# Side-chain swaps in an antibody Fv against ribosomal protein uS15

The target is uS15, a protein of the small ribosomal subunit, from Mycoplasmopsis agalactiae.

Target sequence: MITKEQKAQIVAKYGANKKDTGNIFVQIAILTAEIEDLKPHFLANPKDNHSRRGFIAKITKRRILLQHLKKENFELYNKVLAELNLRK

Starting Fv: VH: QVQLQQSGPRLVRPSQTLSLTCAISGDSISRSGVYWSWIRQSPSRGLEWLGRTFSVSSWFNDYAVSVKSRITVNPDTSRNQFTLQLNSVTPEDTALYYCARETPLGGPFFRAIDYWGQGTLVTVSS VL: QSALTQPASVSGSPGQSITISCTGTSSDSRLRNYVSWYQQHPDKAPKVLLYEASKRPSGVSSRFSGSKSGNTASLTISGLQAEDQADYHCSSSTRWVPYVFGGGTKLTVL

In silico complex, binder last:
């Protein structure tokens, strides 16, 4: 649901350059933006199970990336949580 | 308690660079999750957010489109302060300038300004 | 011009309730949940009153309340007092969208 332009802004902001789309912080930020974009829909439509699977998959993928980041770079992991206002 | 103390010249000639400094006490400029911003206020334009700097993996900046070509906001971690530089000023840049702290409130994308500097009135005039 | 529209002035008598509106464009769906309100007395810096449309920081009187409907956020001041005479600013921001302020509203207590 987030636009191509919004994704490009996230890459430019958190990546090493405008082409740094594989950066783990960039990926976590994009997932977080997508999750926040989808939340109002599920608050308004709690029984839409067809779309809920994709939403849960994004949350799960973000958790896996965060666990990987925690293992590989604990300092950056804490900074990413603070930047994106996420719980451990 | 957090305090933001501003300094810098109050009179700047057209075409010169406006330069202001904001010293932080009670907090660290490097603290993750907060942003350090400049805002200005004039009777004709009200409050106008100019830009910010913040630290995650490195130092990042966001600037308002209206000033993006002329503005630089720099951190100085050794002095726990940050600066505004606004190049090529005109009389339209005459305003009361504030530094500020943006802090996360409520969600991953929210920031609100919880502390402001005392303000510096900068006049751009021949 | 500001992307957020506020009335230039409002007035009320002590003890009354007043409401200040902050209206975004119809295309800015984030305005409804991402509004902050600031109070500014003459010759002083602004001070945050509300964030996330309706939440109060510690130390802000419950006389200040906020609401939202559509692309409009509202600040309500109940039990109006002389010291409420000030300028009031709304703002909207996310980490992806530049911070924007409304034009400000001057409140006069009669």

The site is mostly helical. Target residues A12, K13, Y14, F25, A29, T32, A33, E36, K79, A82, E83 and L84 lie in helices, and G15, N85 and L86 in loops. Binder residues carry H: for the heavy chain or L: for the light chain and are numbered sequentially along each; target residues have no prefix. Every structure and outcome here is computed, and none has been tested at the bench.

## Design 1: H:F109L

With H:F109L in CDR-H3, predicted binding is essentially unchanged from the start. The swap trades an aromatic ring for a smaller branched hydrophobe. Neither Fv can be placed reliably on the target, so there are no contacts to compare, and the start remains the working design.

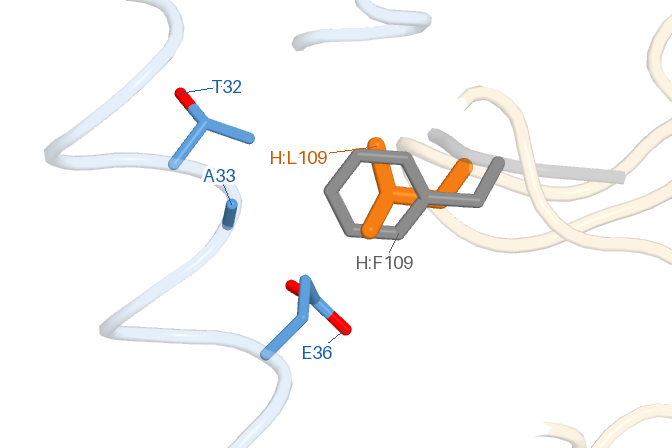
H:F109L near target T32, A33 and E36, with the old side chain in gray, the new one in orange and target residues in blue. In every panel, a dashed line is a polar contact in that particular model; the text counts only contacts that most of the models share.

## Design 2: H:P108L

H:P108L, one position earlier in CDR-H3, is predicted to be damaging. The binding mode is uncertain before and after, so contacts offer no explanation. Proline restricts the backbone, and leucine may leave the loop too loose. The swap is dropped.

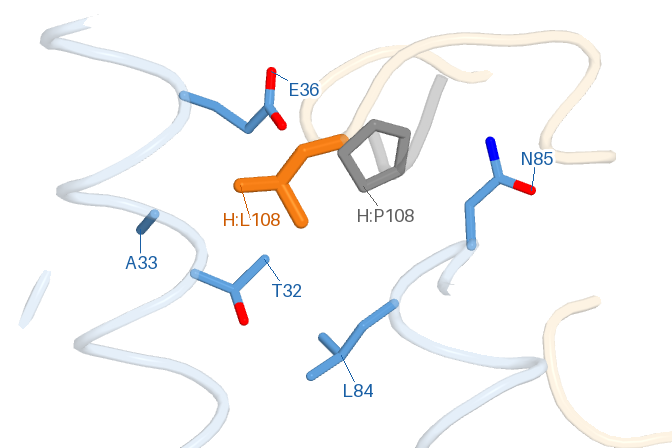
H:P108L with target T32, A33, E36, L84 and N85.

## Design 3: H:P108Y

H:P108Y also reduces predicted binding, again with no dependable placement. An aromatic and an aliphatic replacement both fall short, which suggests that the loss of proline is what matters. H:P108 stays.

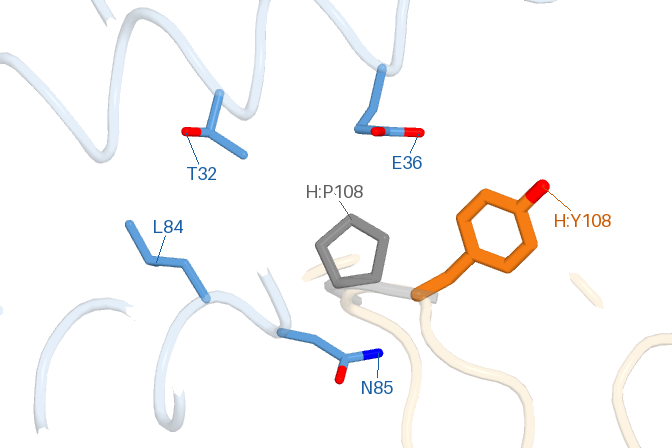
H:P108Y with target T32, E36, L84 and N85.

## Design 4: L:W96V

L:W96V in CDR-L3 is predicted to stabilize the complex. The Fv now settles into a defined position, with L:V96 resting against Q9. The bulky indole may have obstructed an approach that the compact valine allows, although the tryptophan's own contacts are unknown. This becomes the working design.

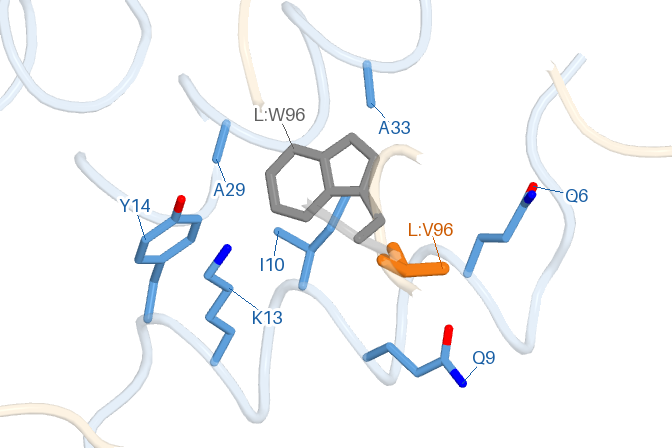
L:W96V among target residues including Q6, Q9, I10 and K13.

## Design 5: H:R52N/H:P108M

The pair H:R52N/H:P108M is predicted to destabilize the complex severely. In the working design, H:R52 of CDR-H2 sits near the like charge of K13, and H:P108 lies against T32, E36 and L84. After the swaps, the Fv has no clear position. Losing the proline's fit is a plausible cause, but the two effects cannot be separated, and neither swap is kept.

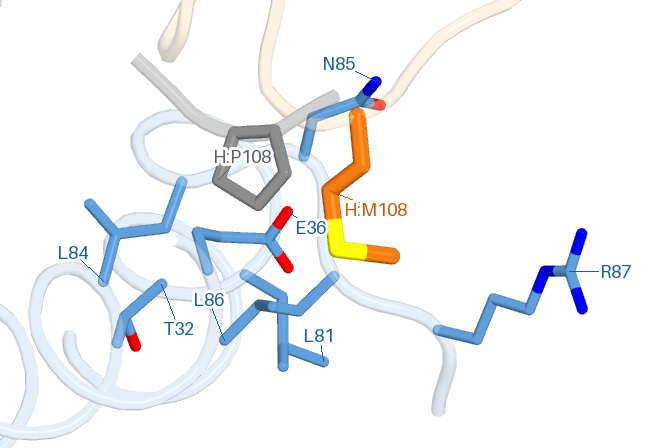
H:P108M, overlaid on the working design's pose, with target residues including T32, E36 and L84.

## Design 6: H:G107E/L:L31V

With H:G107E/L:L31V, predicted binding is greatly reduced. Beforehand, H:G107 in CDR-H3 only grazes N85, and L:L31 in CDR-L1 only brushes Q6; afterwards the binding mode is unresolved. Such light contacts do not explain so large a loss. Glutamate may be unwelcome near the acidic E36, but the shorter light-chain residue could also contribute. Both swaps are discarded.

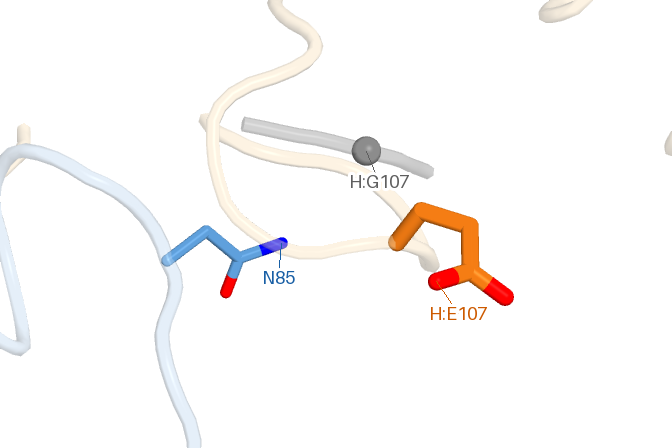
H:G107E, overlaid on the working design's pose, with target N85.

## Design 7: H:R52E

H:R52E is predicted to be highly damaging. Reversing the charge beside K13 looks as though it should turn repulsion into attraction, yet the Fv loses its defined placement. That contact does not account for the result. Arginine may support the surrounding antibody loops in a way that glutamate cannot, and it is retained.

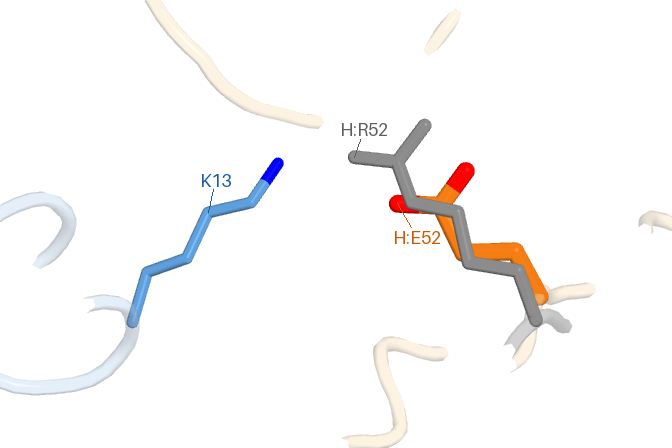
H:R52E beside target K13.

## Design 8: H:S32R

H:S32R in CDR-H1 sharply reduces predicted binding. The serine sits against K79, whereas the arginine variant finds no reliable position. A long cationic side chain probably crowds this spot and repels the lysine. The working design is unchanged.

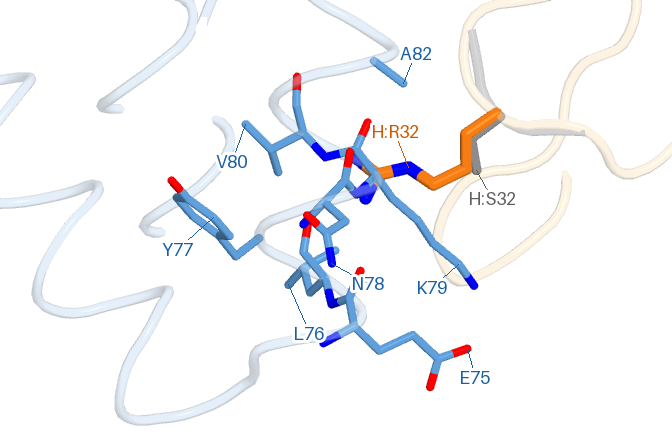
H:S32R, overlaid on the working design's pose, with target residues including N78, K79 and A82.

## Design 9: H:V56K

H:V56K in CDR-H2 is predicted to destabilize the complex strongly. Valine nestles against F25, K79 and E83, and with lysine no clear binding mode remains. Although E83 offers a possible charge partner, the likely cost of burying a charge beside F25 and K79 appears greater. Valine stays.

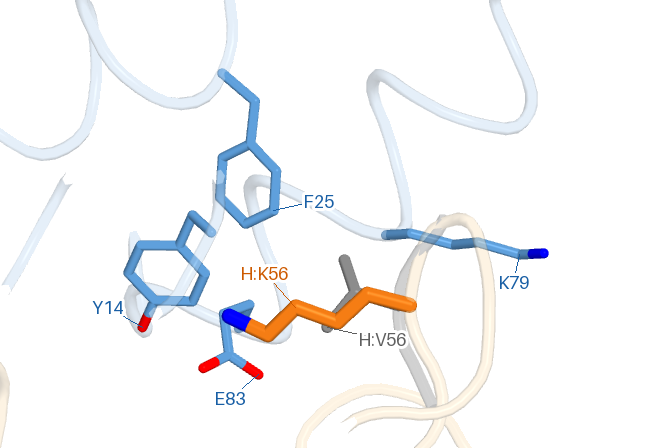
H:V56K, overlaid on the working design's pose, with target Y14, F25, K79 and E83.

## Design 10: H:S32T/H:F60H

With H:S32T/H:F60H, predicted binding is improved. H:T32 keeps the serine's contact with K79 and, being a methyl group larger, also reaches E83. In CDR-H2, H:F60 lies against K13 and Y14; histidine gives up Y14 but stays on K13 and hydrogen-bonds to its backbone, which a phenyl ring cannot do.

Elsewhere, H:V56 gains contact with Y14 and the H:P104 backbone hydrogen-bonds to N85, while L:R95 loses a salt bridge with D37 and L:V96 leaves Q9. The interface seems to lean further toward the heavy chain. Neither swap can be credited alone, and both enter the working design.

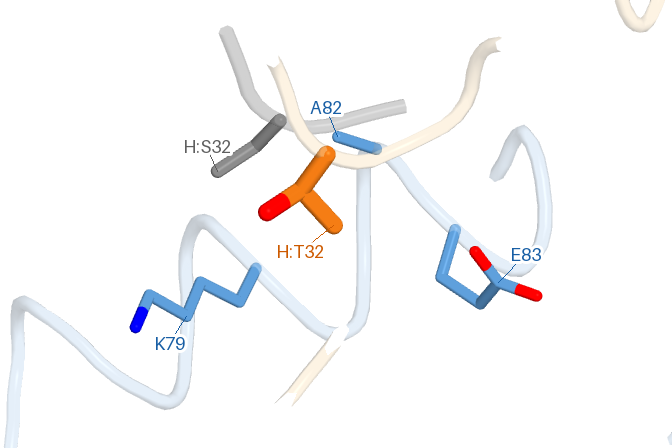
H:S32T with target K79, A82 and E83.

## Design 11: H:F54D/H:R111G

H:F54D/H:R111G is predicted to be severely damaging. H:F54 in CDR-H2 leans on K13, while H:R111 in CDR-H3 holds E83 through a salt bridge and a hydrogen bond to its backbone. The variant cannot be placed with confidence. Losing either the aromatic surface or the charged anchor could be responsible, and both swaps are rejected.

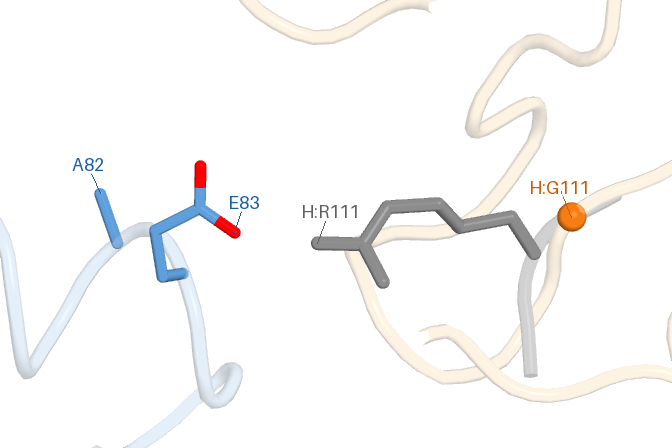
H:R111G with target A82 and E83.

## Design 12: H:V56K

On the updated working design, H:V56K again greatly reduces predicted binding. Valine now touches Y14, F25 and E83, and lysine once more leaves the complex undefined. The same result in two backgrounds supports the inference that this aromatic patch prefers a compact, nonpolar partner. The swap is dropped.

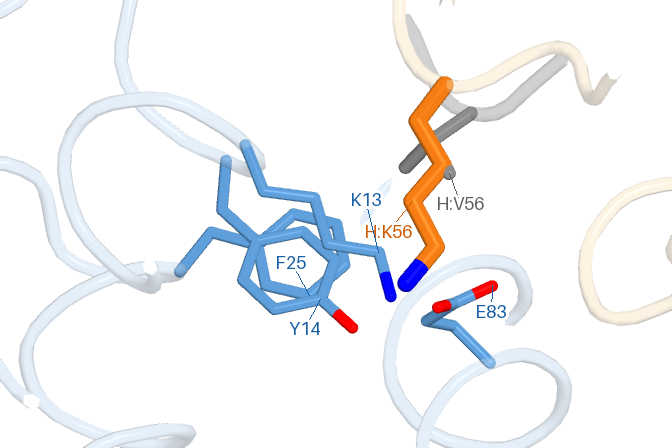
H:V56K, overlaid on the working design's pose, with target K13, Y14, F25 and E83.

## Design 13: H:T32I/H:R111T

The combination H:T32I/H:R111T is predicted to destabilize the complex. H:I32 adds A82 to the existing contacts with K79 and E83, but H:T111 loses the arginine's hold on E83 and makes no lasting contact. L:R95 steps in with a salt bridge to E83 and backbone hydrogen bonds involving E83 and K13, while H:H60 lets go of K13.

The rearrangement apparently fails to repay these losses. Removing H:R111 is the likelier cause, though it is not tested alone. Neither swap is carried forward.

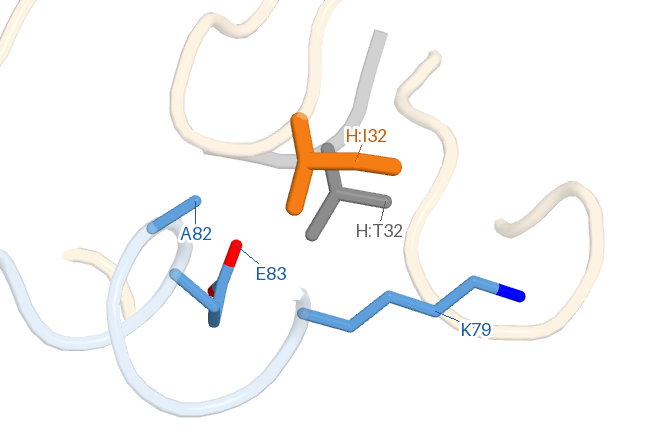
H:T32I with target K79, A82 and E83.

## Design 14: H:H60F/L:Y34G

Predicted binding falls steeply with H:H60F/L:Y34G. H:H60 touches K13 and bonds to its backbone, and L:Y34 in CDR-L1 just skims E36; the variant has no settled position. Phenylalanine cannot make that hydrogen bond, but it allows a defined complex in design 4. This hints that the tyrosine matters beyond its slight contact, perhaps by bracing nearby loops. Both swaps are set aside.

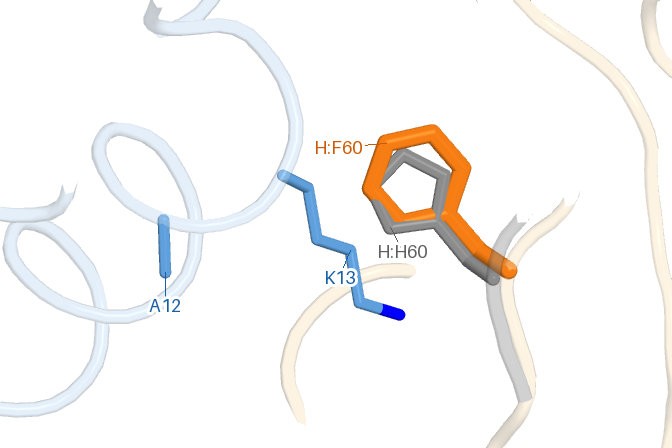
H:H60F with target A12 and K13.

## Design 15: H:V56P

H:V56P is predicted to be damaging. Proline keeps the contact with Y14 but loses those with F25 and E83. Being small and nonpolar is apparently not enough: valine's branched shape, or the backbone geometry it permits, seems to fill the patch better. H:V56 remains.

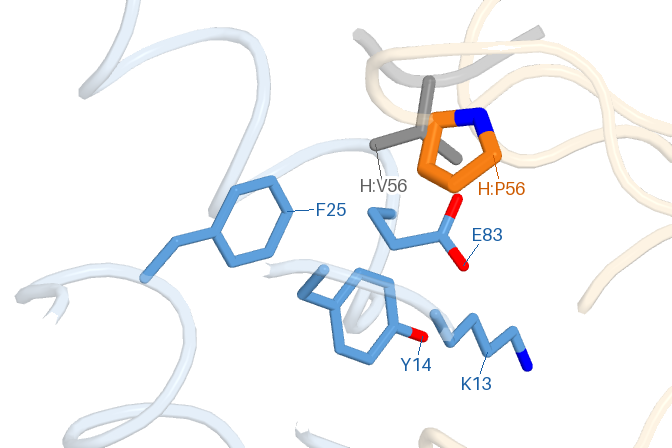
H:V56P with target K13, Y14, F25 and E83.

## Design 16: H:G107R

H:G107R in CDR-H3 is predicted to be advantageous. Glycine has no persistent contact in the working design, and arginine lightly touches E36. The Fv shifts, so that H:T32 leaves E83, H:P108 leaves L84, and the H:P104 backbone loses its hydrogen bond to N85.

These contacts alone do not explain the gain. Attraction to the acidic E36 is a reasonable inference, and it fits the loss with glutamate in design 6, although a second swap is present there. H:G107R joins the working design.

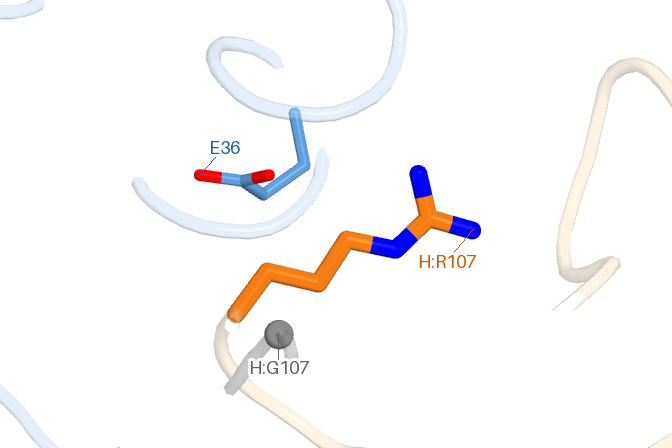
H:G107R beside target E36.

## Design 17: H:P108R

H:P108R is predicted to destabilize the complex heavily. Proline rests on T32 and E36 of the target, and with arginine the binding mode is lost. A nearby acid evidently does not make every position suitable for a cation. As with leucine, tyrosine and methionine, the loop may miss proline's compact, rigid ring. The swap is dropped.

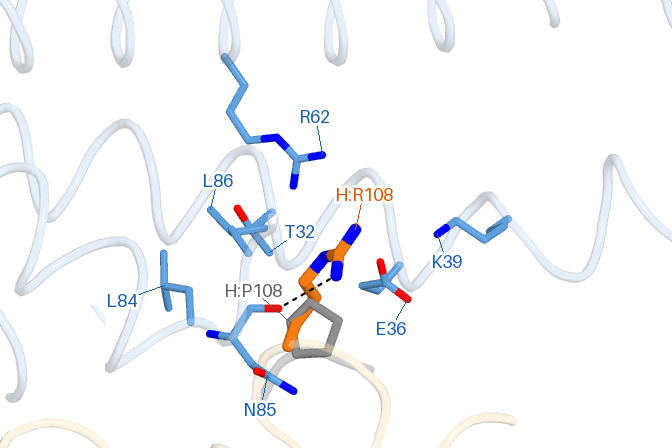
H:P108R with target residues including T32, E36, K39 and R62.

## The final design

Design 16 is the best overall, carrying H:S32T/H:F60H/H:G107R/L:W96V. Its predicted binding is greatly improved over the start, and its interface is modelled with moderate confidence.

Final Fv: VH: QVQLQQSGPRLVRPSQTLSLTCAISGDSISRTGVYWSWIRQSPSRGLEWLGRTFSVSSWHNDYAVSVKSRITVNPDTSRNQFTLQLNSVTPEDTALYYCARETPLGRPFFRAIDYWGQGTLVTVSS VL: QSALTQPASVSGSPGQSITISCTGTSSDSRLRNYVSWYQQHPDKAPKVLLYEASKRPSGVSSRFSGSKSGNTASLTISGLQAEDQADYHCSSSTRVVPYVFGGGTKLTVL

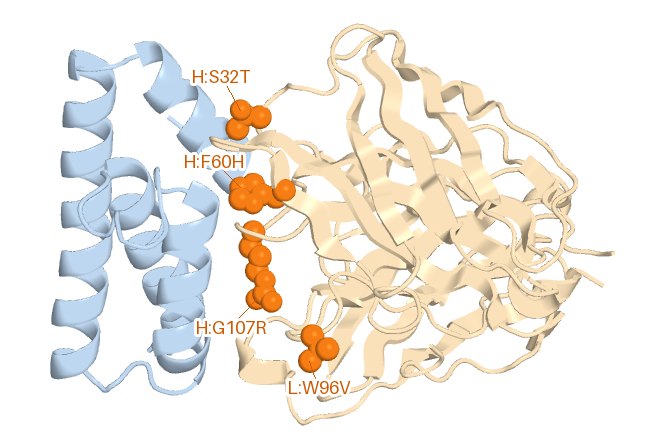
The whole final complex, with the target in pale blue, the binder in pale orange and side chains that differ from the start as orange spheres.

## What this target wants from a binder

The predictions favor a heavy-chain interface organized around K13 and E83. H:Y35 hydrogen-bonds to both, and H:R111 grips E83 through its charge and backbone. H:F54 and H:H60 set rings against K13, with the histidine also bonding to its backbone, while H:S57 bonds to the backbone of Y14.

Around these, the predictions favor close-fitting side chains: valine at H:56 against Y14 and F25, a small uncharged residue such as threonine at H:32 beside K79, and proline at H:108 on target T32 and E36. H:F109 covers target T32, A33 and L84, and H:P104 and the H:G106 backbone engage N85. At the margins, valine is preferred to tryptophan at L:96, and arginine to glycine at H:107.

The predictions argue against long cations at H:32 or H:56, replacing H:P108, and reversing the charge of H:R52 merely because a lysine lies nearby. They also favor keeping H:F54, H:R111 and L:Y34, although that evidence comes only from paired swaps.